Antibody substitutions against a DUF370 domain-containing protein

Target, the DUF370 domain-containing protein of Isachenkonia alkalipeptolytica: MKKGYNSKIGGNPLYIHLGGNAIVSSRDLLYIFDVKAFHQSKVNRELLRKMEAAGRVVTLEKGKSRSVIFIKRKNQPITIYYSPITAFTLLRRRNQYK

Starting antibody Fv: VH: QVQLQESGPGLVKPSETLSLTCTVSGGSISSSSNDWGWIRQPPGKGLEWIGSISHSGSTSYNPSLKSRVTISVDTSKNQFSLKMNSMTAADTAVYYCAREPSPTPKPDGPPVEGSFDYWGQGTLVTVSS VL: QSALTQPPSVSGAPGQRVAISCTGSSADDDYITVGHWYQQLPRTAPKLLIYGEKNRASGVPDRFSGSQSGTSASLVITGLQPEDEADYFCQSYNYITSTSVFGTGTKVTVL

Predicted structure:
Amino acid sequence: MKKGYNSKIGGNPLYIHLGGNAIVSSRDLLYIFDVKAFHQSKVNRELLRKMEAAGRVVTLEKGKSRSVIFIKRKNQPITIYYSPITAFTLLRRRNQYK
Amino acid sequence: QVQLQESGPGLVKPSETLSLTCTVSGGSISSSSNDWGWIRQPPGKGLEWIGSISHSGSTSYNPSLKSRVTISVDTSKNQFSLKMNSMTAADTAVYYCAREPSPTPKPDGPPVEGSFDYWGQGTLVTVSS
Amino acid sequence: QSALTQPPSVSGAPGQRVAISCTGSSADDDYITVGHWYQQLPRTAPKLLIYGEKNRASGVPDRFSGSQSGTSASLVITGLQPEDEADYFCQSYNYITSTSVFGTGTKVTVL
Repeated sequence: MKKGYNSKIGGNPLYIHLGGNAIVSSRDLLYIFDVKAFHQSKVNRELLRKMEAAGRVVTLEKGKSRSVIFIKRKNQPITIYYSPITAFTLLRRRNQYK
Repeated sequence: QVQLQESGPGLVKPSETLSLTCTVSGGSISSSSNDWGWIRQPPGKGLEWIGSISHSGSTSYNPSLKSRVTISVDTSKNQFSLKMNSMTAADTAVYYCAREPSPTPKPDGPPVEGSFDYWGQGTLVTVSS
Repeated sequence: QSALTQPPSVSGAPGQRVAISCTGSSADDDYITVGHWYQQLPRTAPKLLIYGEKNRASGVPDRFSGSQSGTSASLVITGLQPEDEADYFCQSYNYITSTSVFGTGTKVTVL
């Protein structure tokens, strides 16, 4: 069986599935937070409000958010994704694809 | 332009199941730009969100109603539906369907998740013996 | 499971400024973002007025403005007009649970 996006390519940026229909380049992935830990910070909640007002917050699966992911694409503002995949699992995926 | 129309019975007996359908025109129900919601308003009272369904089929429900509510999509008919079990007199209300924009960070202005920008006209559902 | 409290009514003369507060519960509501507002004219469906704290929906005059601080939001109408007589509802959204709560509603009366 062939390997998916995580090919045997040494160190090249690869794509990471965030859940739902969202696939992002590993080099665009800035931060991954556990959802409850993210929301315990007053600074993070204020950042969330600003990003929401700018239309830059996306929920990938209603009612099932487990992680908060920051994506920065070239020449674009940061986008925040709420993902059904745990931060632990996403971190493992990123580390496998370095 | 997206338009929404509620349909279903106006009278439901106590303990029976309410079944409402929202027909969407001027847009596709399965478009990744659109999520869908149901909101109700008892006569003379405020608005109560019932639940929403995403273009991908994921759902969220008002915790106070979750045990007796199901929202579903029928893409072949371009419709989404509300079923609510165990109706009581307290469930008498005008029921609205509405579009909830799904954010696309790039091409349009900033949509904000959880808002309802197009509404149906509403349909009164009375629960009476 | 937050409650959004609004004053039941506010009033003003034509041309005056009115403000409508929308206050969330202080308990576990720190995760809730308050920032959507709806106008409901008599016997009609609600109409989106303000979304994302400050953004006016299409066709909404600039005399309507929104603001938010913490779990509290405010809708301000300047230059009050007779057609502004309606019920106004705020709404919050919880990004963790994907759940929405509407405020208790405020009737605006133009004197």

The site on the target spans helical residues between Val35 and Ala53, strand residues Val57 to Thr59 and Tyr82, and loop residues Gly55 and Glu61 to Ser65. Antibody residues are marked HC (heavy chain) or LC (light chain), unmarked residues are the target's, and each chain is numbered sequentially. All structures and outcomes here are computed predictions, not laboratory measurements. Each mutant is made from, and compared with, the incumbent: the best design so far.

1. How do HC D35K, LC D30K and LC I96R fare together? Result: The mutant scores far below the starting design, which remains the incumbent. No reliable complex is predicted. HC Asp35 and LC Asp30 originally form salt bridges with Lys62 and Arg45, while LC Ile96 rests against Val35 and His39. Charge repulsion is plausible, but no single substitution can be blamed.

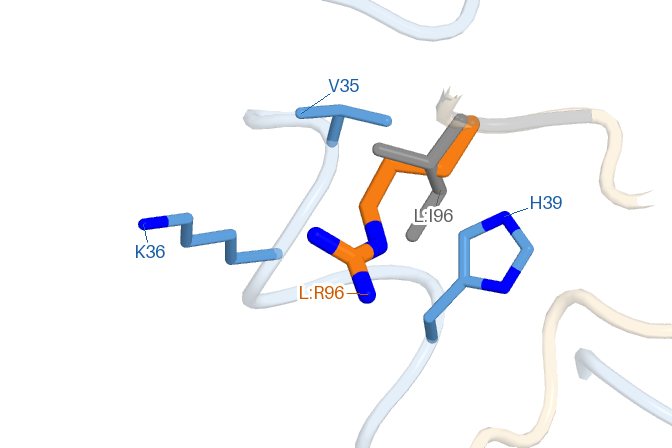
LC I96R laid onto the earlier pose near Val35, Lys36 and His39, with the old side chain gray, the new one orange and target residues blue. Each close-up shows one of several predicted models, with close polar atoms joined by dashes; the text counts only contacts that most of the models share.

2. What does HC P110V do in CDR-H3? Result: It outperforms the starting design in silico and becomes the incumbent. Proline only grazes Gly55, whereas valine makes a backbone-to-backbone hydrogen bond with it, possibly because valine has the amide hydrogen that proline lacks.

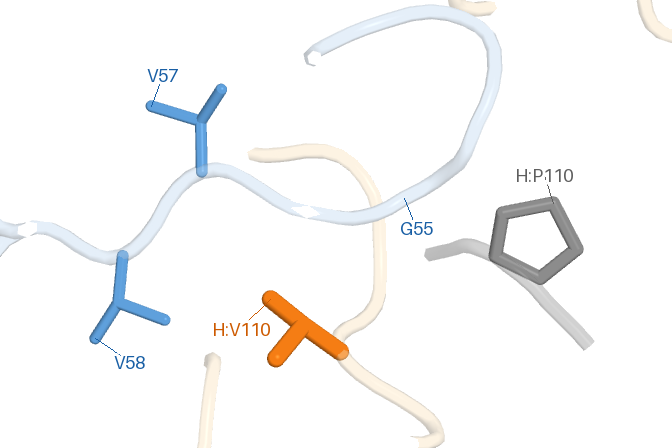
HC P110V near Gly55, Val57 and Val58, with the old binder laid onto the new pose.

3. What follows from HC S54A in CDR-H2? Result: This mutant scores below the incumbent. Alanine lies against Lys62 just as serine does, while HC Pro107 loses contact with Gln76. The local contacts do not explain the drop.

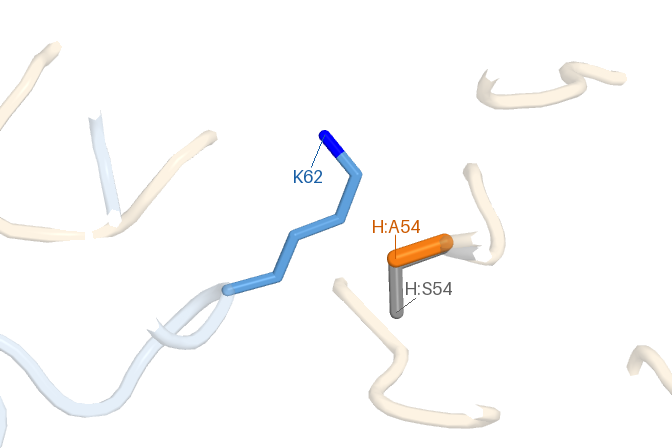
HC S54A beside Lys62.

4. How does LC Y95N in CDR-L3 compare? Result: It scores above the incumbent and replaces it. Tyrosine hydrogen-bonds to Glu52 and nestles against Glu52, Val57 and Tyr82; asparagine keeps only Tyr82. Elsewhere, HC Val112 reaches Ala53 and HC Glu113 meets Glu52, while several LC contacts disappear. The gain has no evident cause in these contacts.

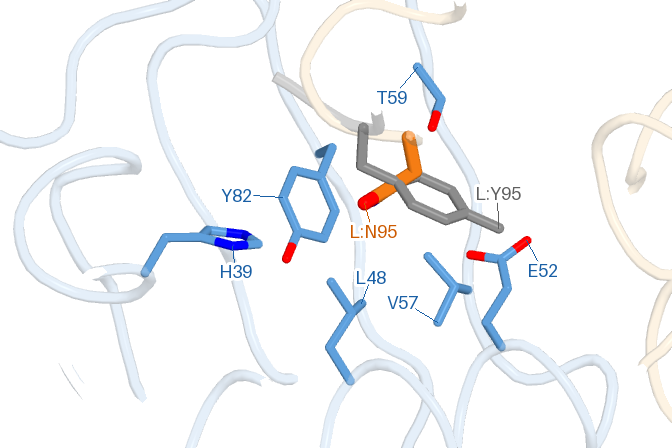
LC Y95N among Glu52, Val57 and Tyr82.

5. What is the effect of HC P111E in CDR-H3? Result: The mutant underperforms the incumbent in silico. Either residue merely brushes Gly55, so the cost may lie in lost loop rigidity or added charge.

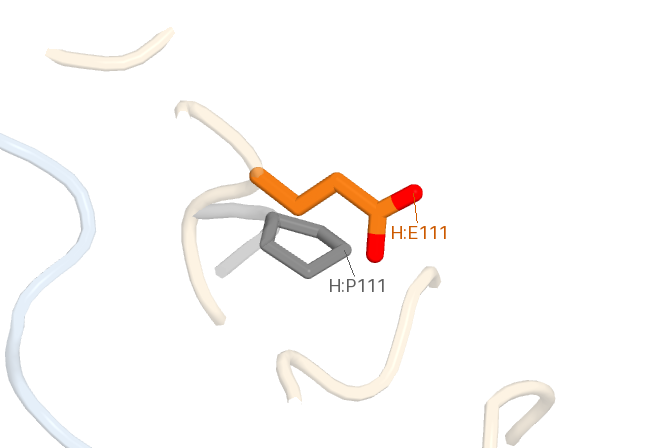
HC P111E, with no target residue close enough to draw.

6. What happens with HC E113D in CDR-H3? Result: It scores far below the incumbent. Glutamate lies along Glu52, Val58 and Thr59, hydrogen-bonding to the side chain and backbone of Thr59. Aspartate loses that packing and the backbone bonding, yet stays near negatively charged Glu52. Its reach seems too short in this setting.

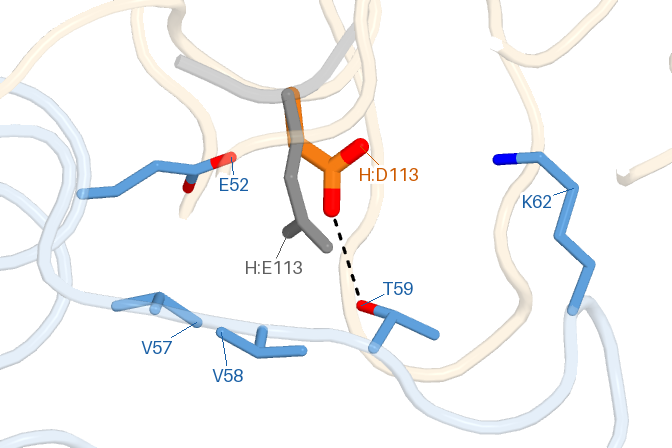
HC E113D near Glu52, Val58 and Thr59.

7. How do HC V110M and HC E113V fare as a pair? Result: They underperform the incumbent by a wide margin in silico. Methionine has only glancing contact with Gly55, where valine sits closely. HC Val113 still touches Glu52 but has no polar side chain to bond with Thr59, a plausible contributor to the loss.

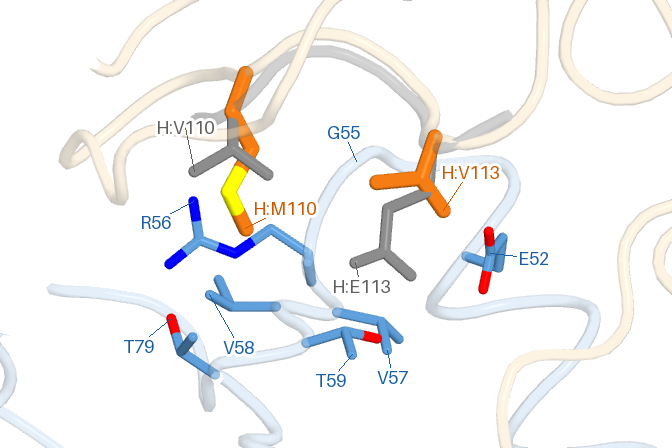
HC E113V and HC V110M near Glu52, Gly55 and Thr59.

8. What does LC T97Y do in CDR-L3? Result: The mutant scores about level with the incumbent, which stays. Both residues only skim Gly63, suggesting that the ring finds little to engage.

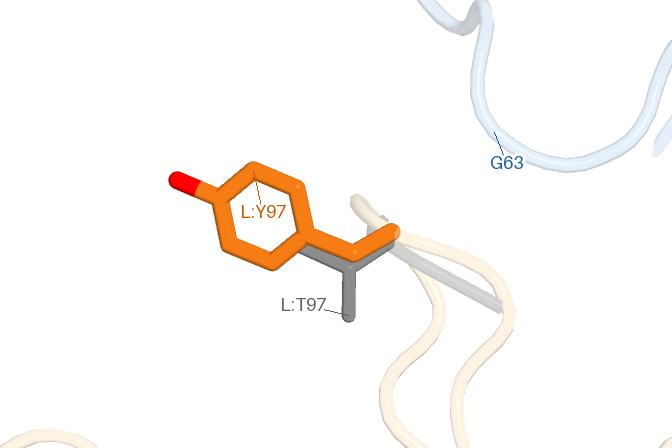
LC T97Y beside Gly63.

9. What comes of combining HC V110I, LC E53R and LC I96A? Result: The combination scores far below the incumbent, and its placement on the target is uncertain. In the incumbent, HC Val110 touches Gly55, LC Glu53 pairs with Arg49, and LC Ile96 covers Val35 and His39. Charge reversal and lost hydrophobic bulk could both contribute.

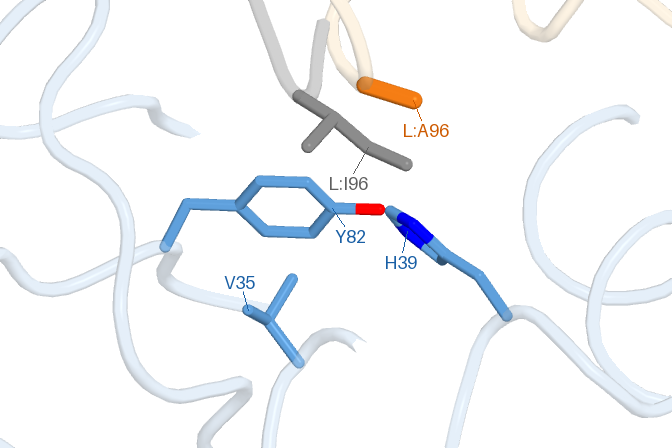
LC I96A near Val35, His39 and Tyr82.

10. How does HC S60I in CDR-H2 fare? Result: In silico, it underperforms the incumbent heavily. Isoleucine keeps serine's contact with Lys62, but HC Asp35, HC Ser52 and HC Ser54 no longer press against that lysine. The larger side chain may crowd the pocket.

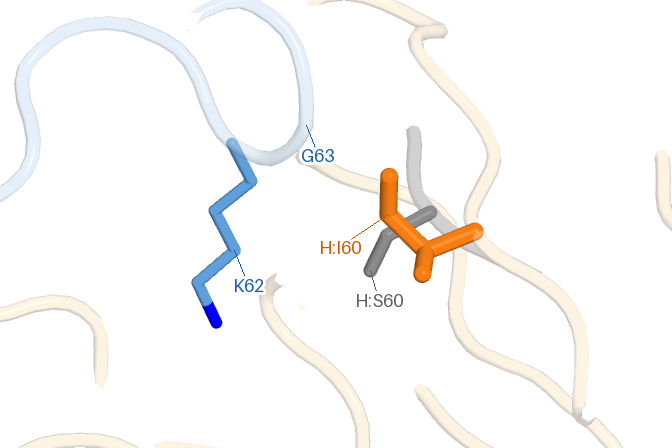
HC S60I beside Lys62 and Gly63.

11. What follows from HC E100Q in CDR-H3? Result: The mutant scores far below the incumbent and yields no dependable pose. Glutamate forms a salt bridge with Lys62. Since glutamine is similar in size but neutral, the charge is probably what matters.

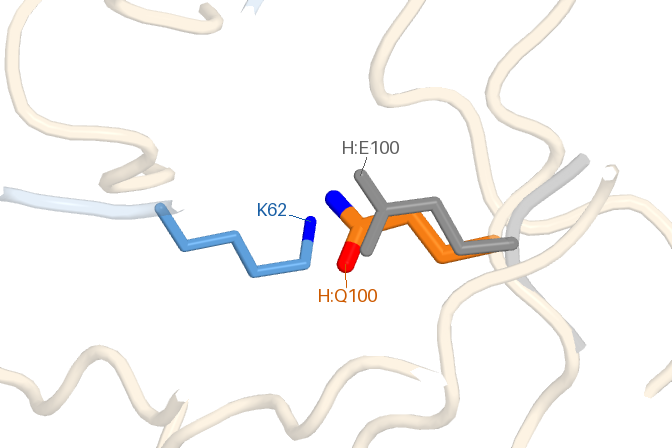
HC E100Q laid onto the earlier pose beside Lys62.

12. How do HC H55K, HC E113D and LC N95Y fare together? Result: This mutant outperforms the incumbent in silico and takes its place. Restored LC Tyr95 regains Glu52 and Val57. HC Asp113 bonds to the side chain and backbone of Thr59 without glutamate's close approach to Glu52, and LC Tyr93 also bonds to Thr59. Neither residue at HC 55 makes steady contact. Because HC E113D alone scores far lower in mutant 6, its effect appears to depend on the accompanying substitutions.

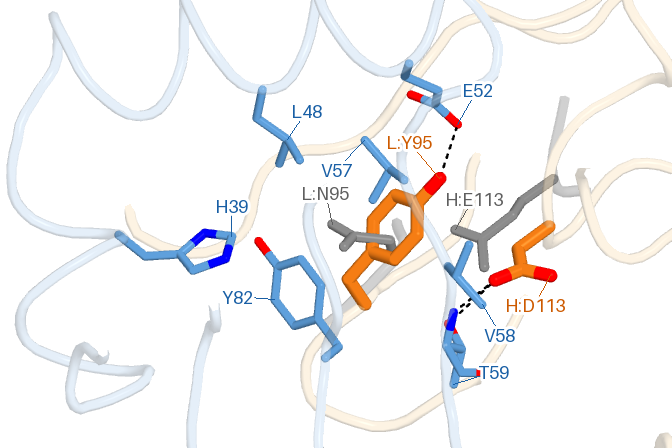
HC E113D and LC N95Y near Glu52, Val57, Thr59 and Tyr82.

13. What does HC S102R do in CDR-H3? Result: It scores below the incumbent. Serine has no lasting target contact, while arginine hydrogen-bonds to the Leu60 backbone. However, HC Ser58 and LC Asn55 lose their bonds to the backbones of Lys62 and Ala53, which may outweigh the addition.

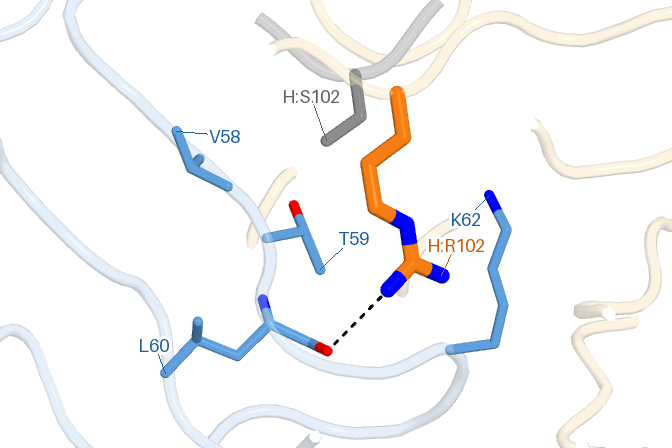
HC S102R near Thr59, Leu60 and Lys62.

14. What happens with HC S115V plus LC S98T? Result: The pair scores above the incumbent and is carried forward. HC 115 has no steady target contact either way, and LC Thr98 keeps serine's contact with Lys62 and bond to the Gly63 backbone. The benefit may be indirect: LC Asp29 gains a salt bridge with Arg45, LC Ile32 meets Arg49, and LC Ile96 reaches Lys36.

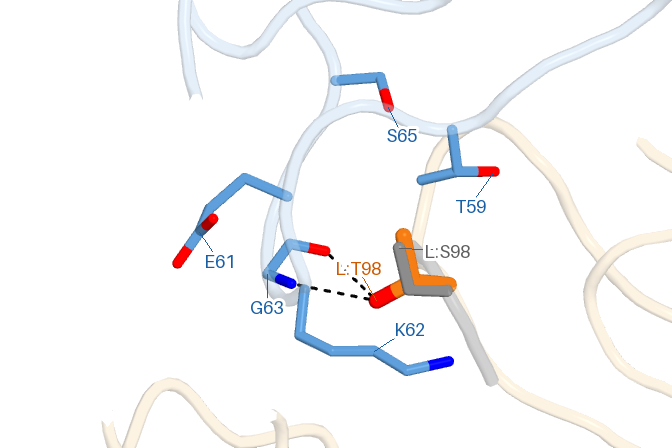
LC S98T near Lys62, Gly63 and Ser65.

15. How does HC E100V with HC D113N compare? Result: It underperforms the incumbent in silico. Valine gives up the salt bridge to Lys62, a likely cost given mutant 11. Asparagine still bonds to the Thr59 side chain but trades the Thr59 backbone for that of Val57, which may also matter.

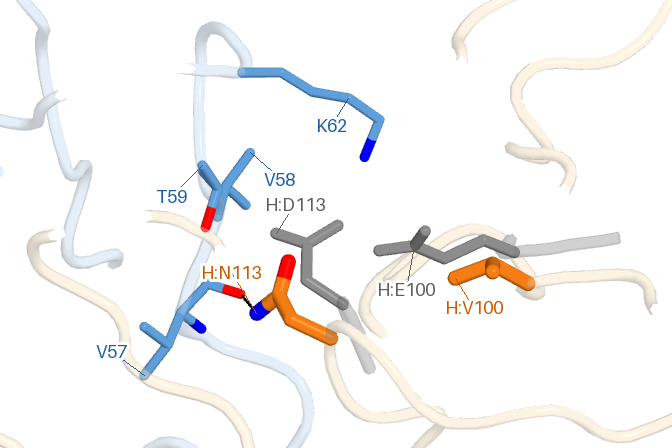
HC D113N and HC E100V near Val57, Thr59 and Lys62.

16. What comes of LC I96Q with LC T98Y? Result: The mutant scores far below the incumbent, with no trustworthy pose to inspect. Polar glutamine may suit isoleucine's place against Val35, Lys36 and His39 poorly, and tyrosine may be too large for threonine's place beside Lys62 and Gly63.

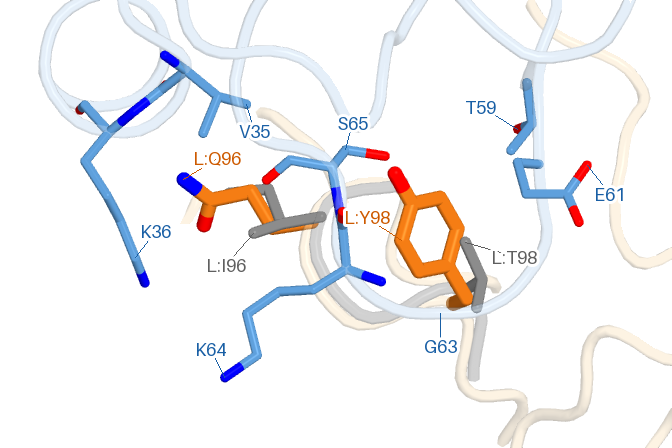
LC I96Q and LC T98Y laid onto the earlier pose near Val35, Lys36, Gly63 and Ser65.

17. What is the effect of HC D35Y with LC I32N? Result: It greatly underperforms the incumbent in silico. Tyrosine touches Lys62 and bonds to its backbone but cannot replace the salt bridge. Asparagine scarcely reaches Arg49, whereas isoleucine fits against His39, Leu48 and Arg49. The pose shifts, and either substitution could be responsible.

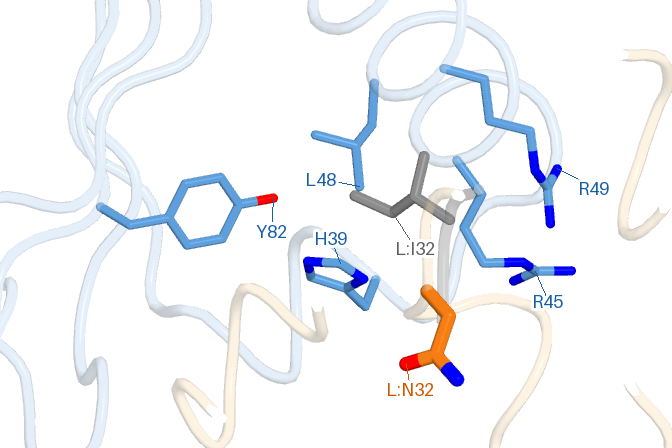
LC I32N near His39, Leu48 and Arg49.

The best design overall is mutant 14, which scores far above the start and has a confidently predicted interface. It carries HC H55K, HC P110V, HC E113D, HC S115V and LC S98T.

Final sequence: VH: QVQLQESGPGLVKPSETLSLTCTVSGGSISSSSNDWGWIRQPPGKGLEWIGSISKSGSTSYNPSLKSRVTISVDTSKNQFSLKMNSMTAADTAVYYCAREPSPTPKPDGVPVDGVFDYWGQGTLVTVSS VL: QSALTQPPSVSGAPGQRVAISCTGSSADDDYITVGHWYQQLPRTAPKLLIYGEKNRASGVPDRFSGSQSGTSASLVITGLQPEDEADYFCQSYNYITTTSVFGTGTKVTVL

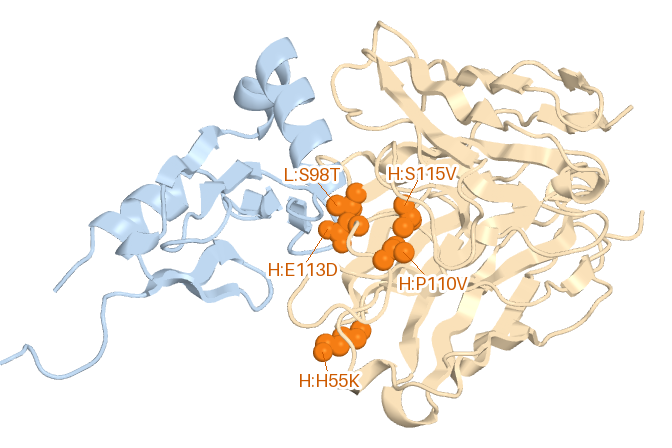
The final complex, with the target pale blue, the antibody pale orange and side chains that differ from the start as orange spheres.

The predictions favor acidic side chains facing this target's basic ones: HC Asp35 and especially HC Glu100 at Lys62, with LC Asp29, LC Asp30 and LC Glu53 at Arg45, Lys36 and Arg49. They also favor hydrophobic LC Ile32 and LC Ile96 against the helical surface around His39, although these positions change only in combinations. Small hydroxyl-bearing residues suit HC 54, HC 60 and LC 98 near Lys62, while valine at HC 110 and proline at HC 111 suit the loop by Gly55.

Along the strand, the modelled preference is for an acidic HC 113 that bonds to both the side chain and backbone of Thr59. Aspartate does so in designs that also have HC Lys55 and LC Tyr95, whose ring lies against Glu52, Val57 and Tyr82. The predictions disfavor reversing or neutralizing the paired acids, adding bulk around Lys62, and gaining a new contact at the expense of established hydrogen bonds.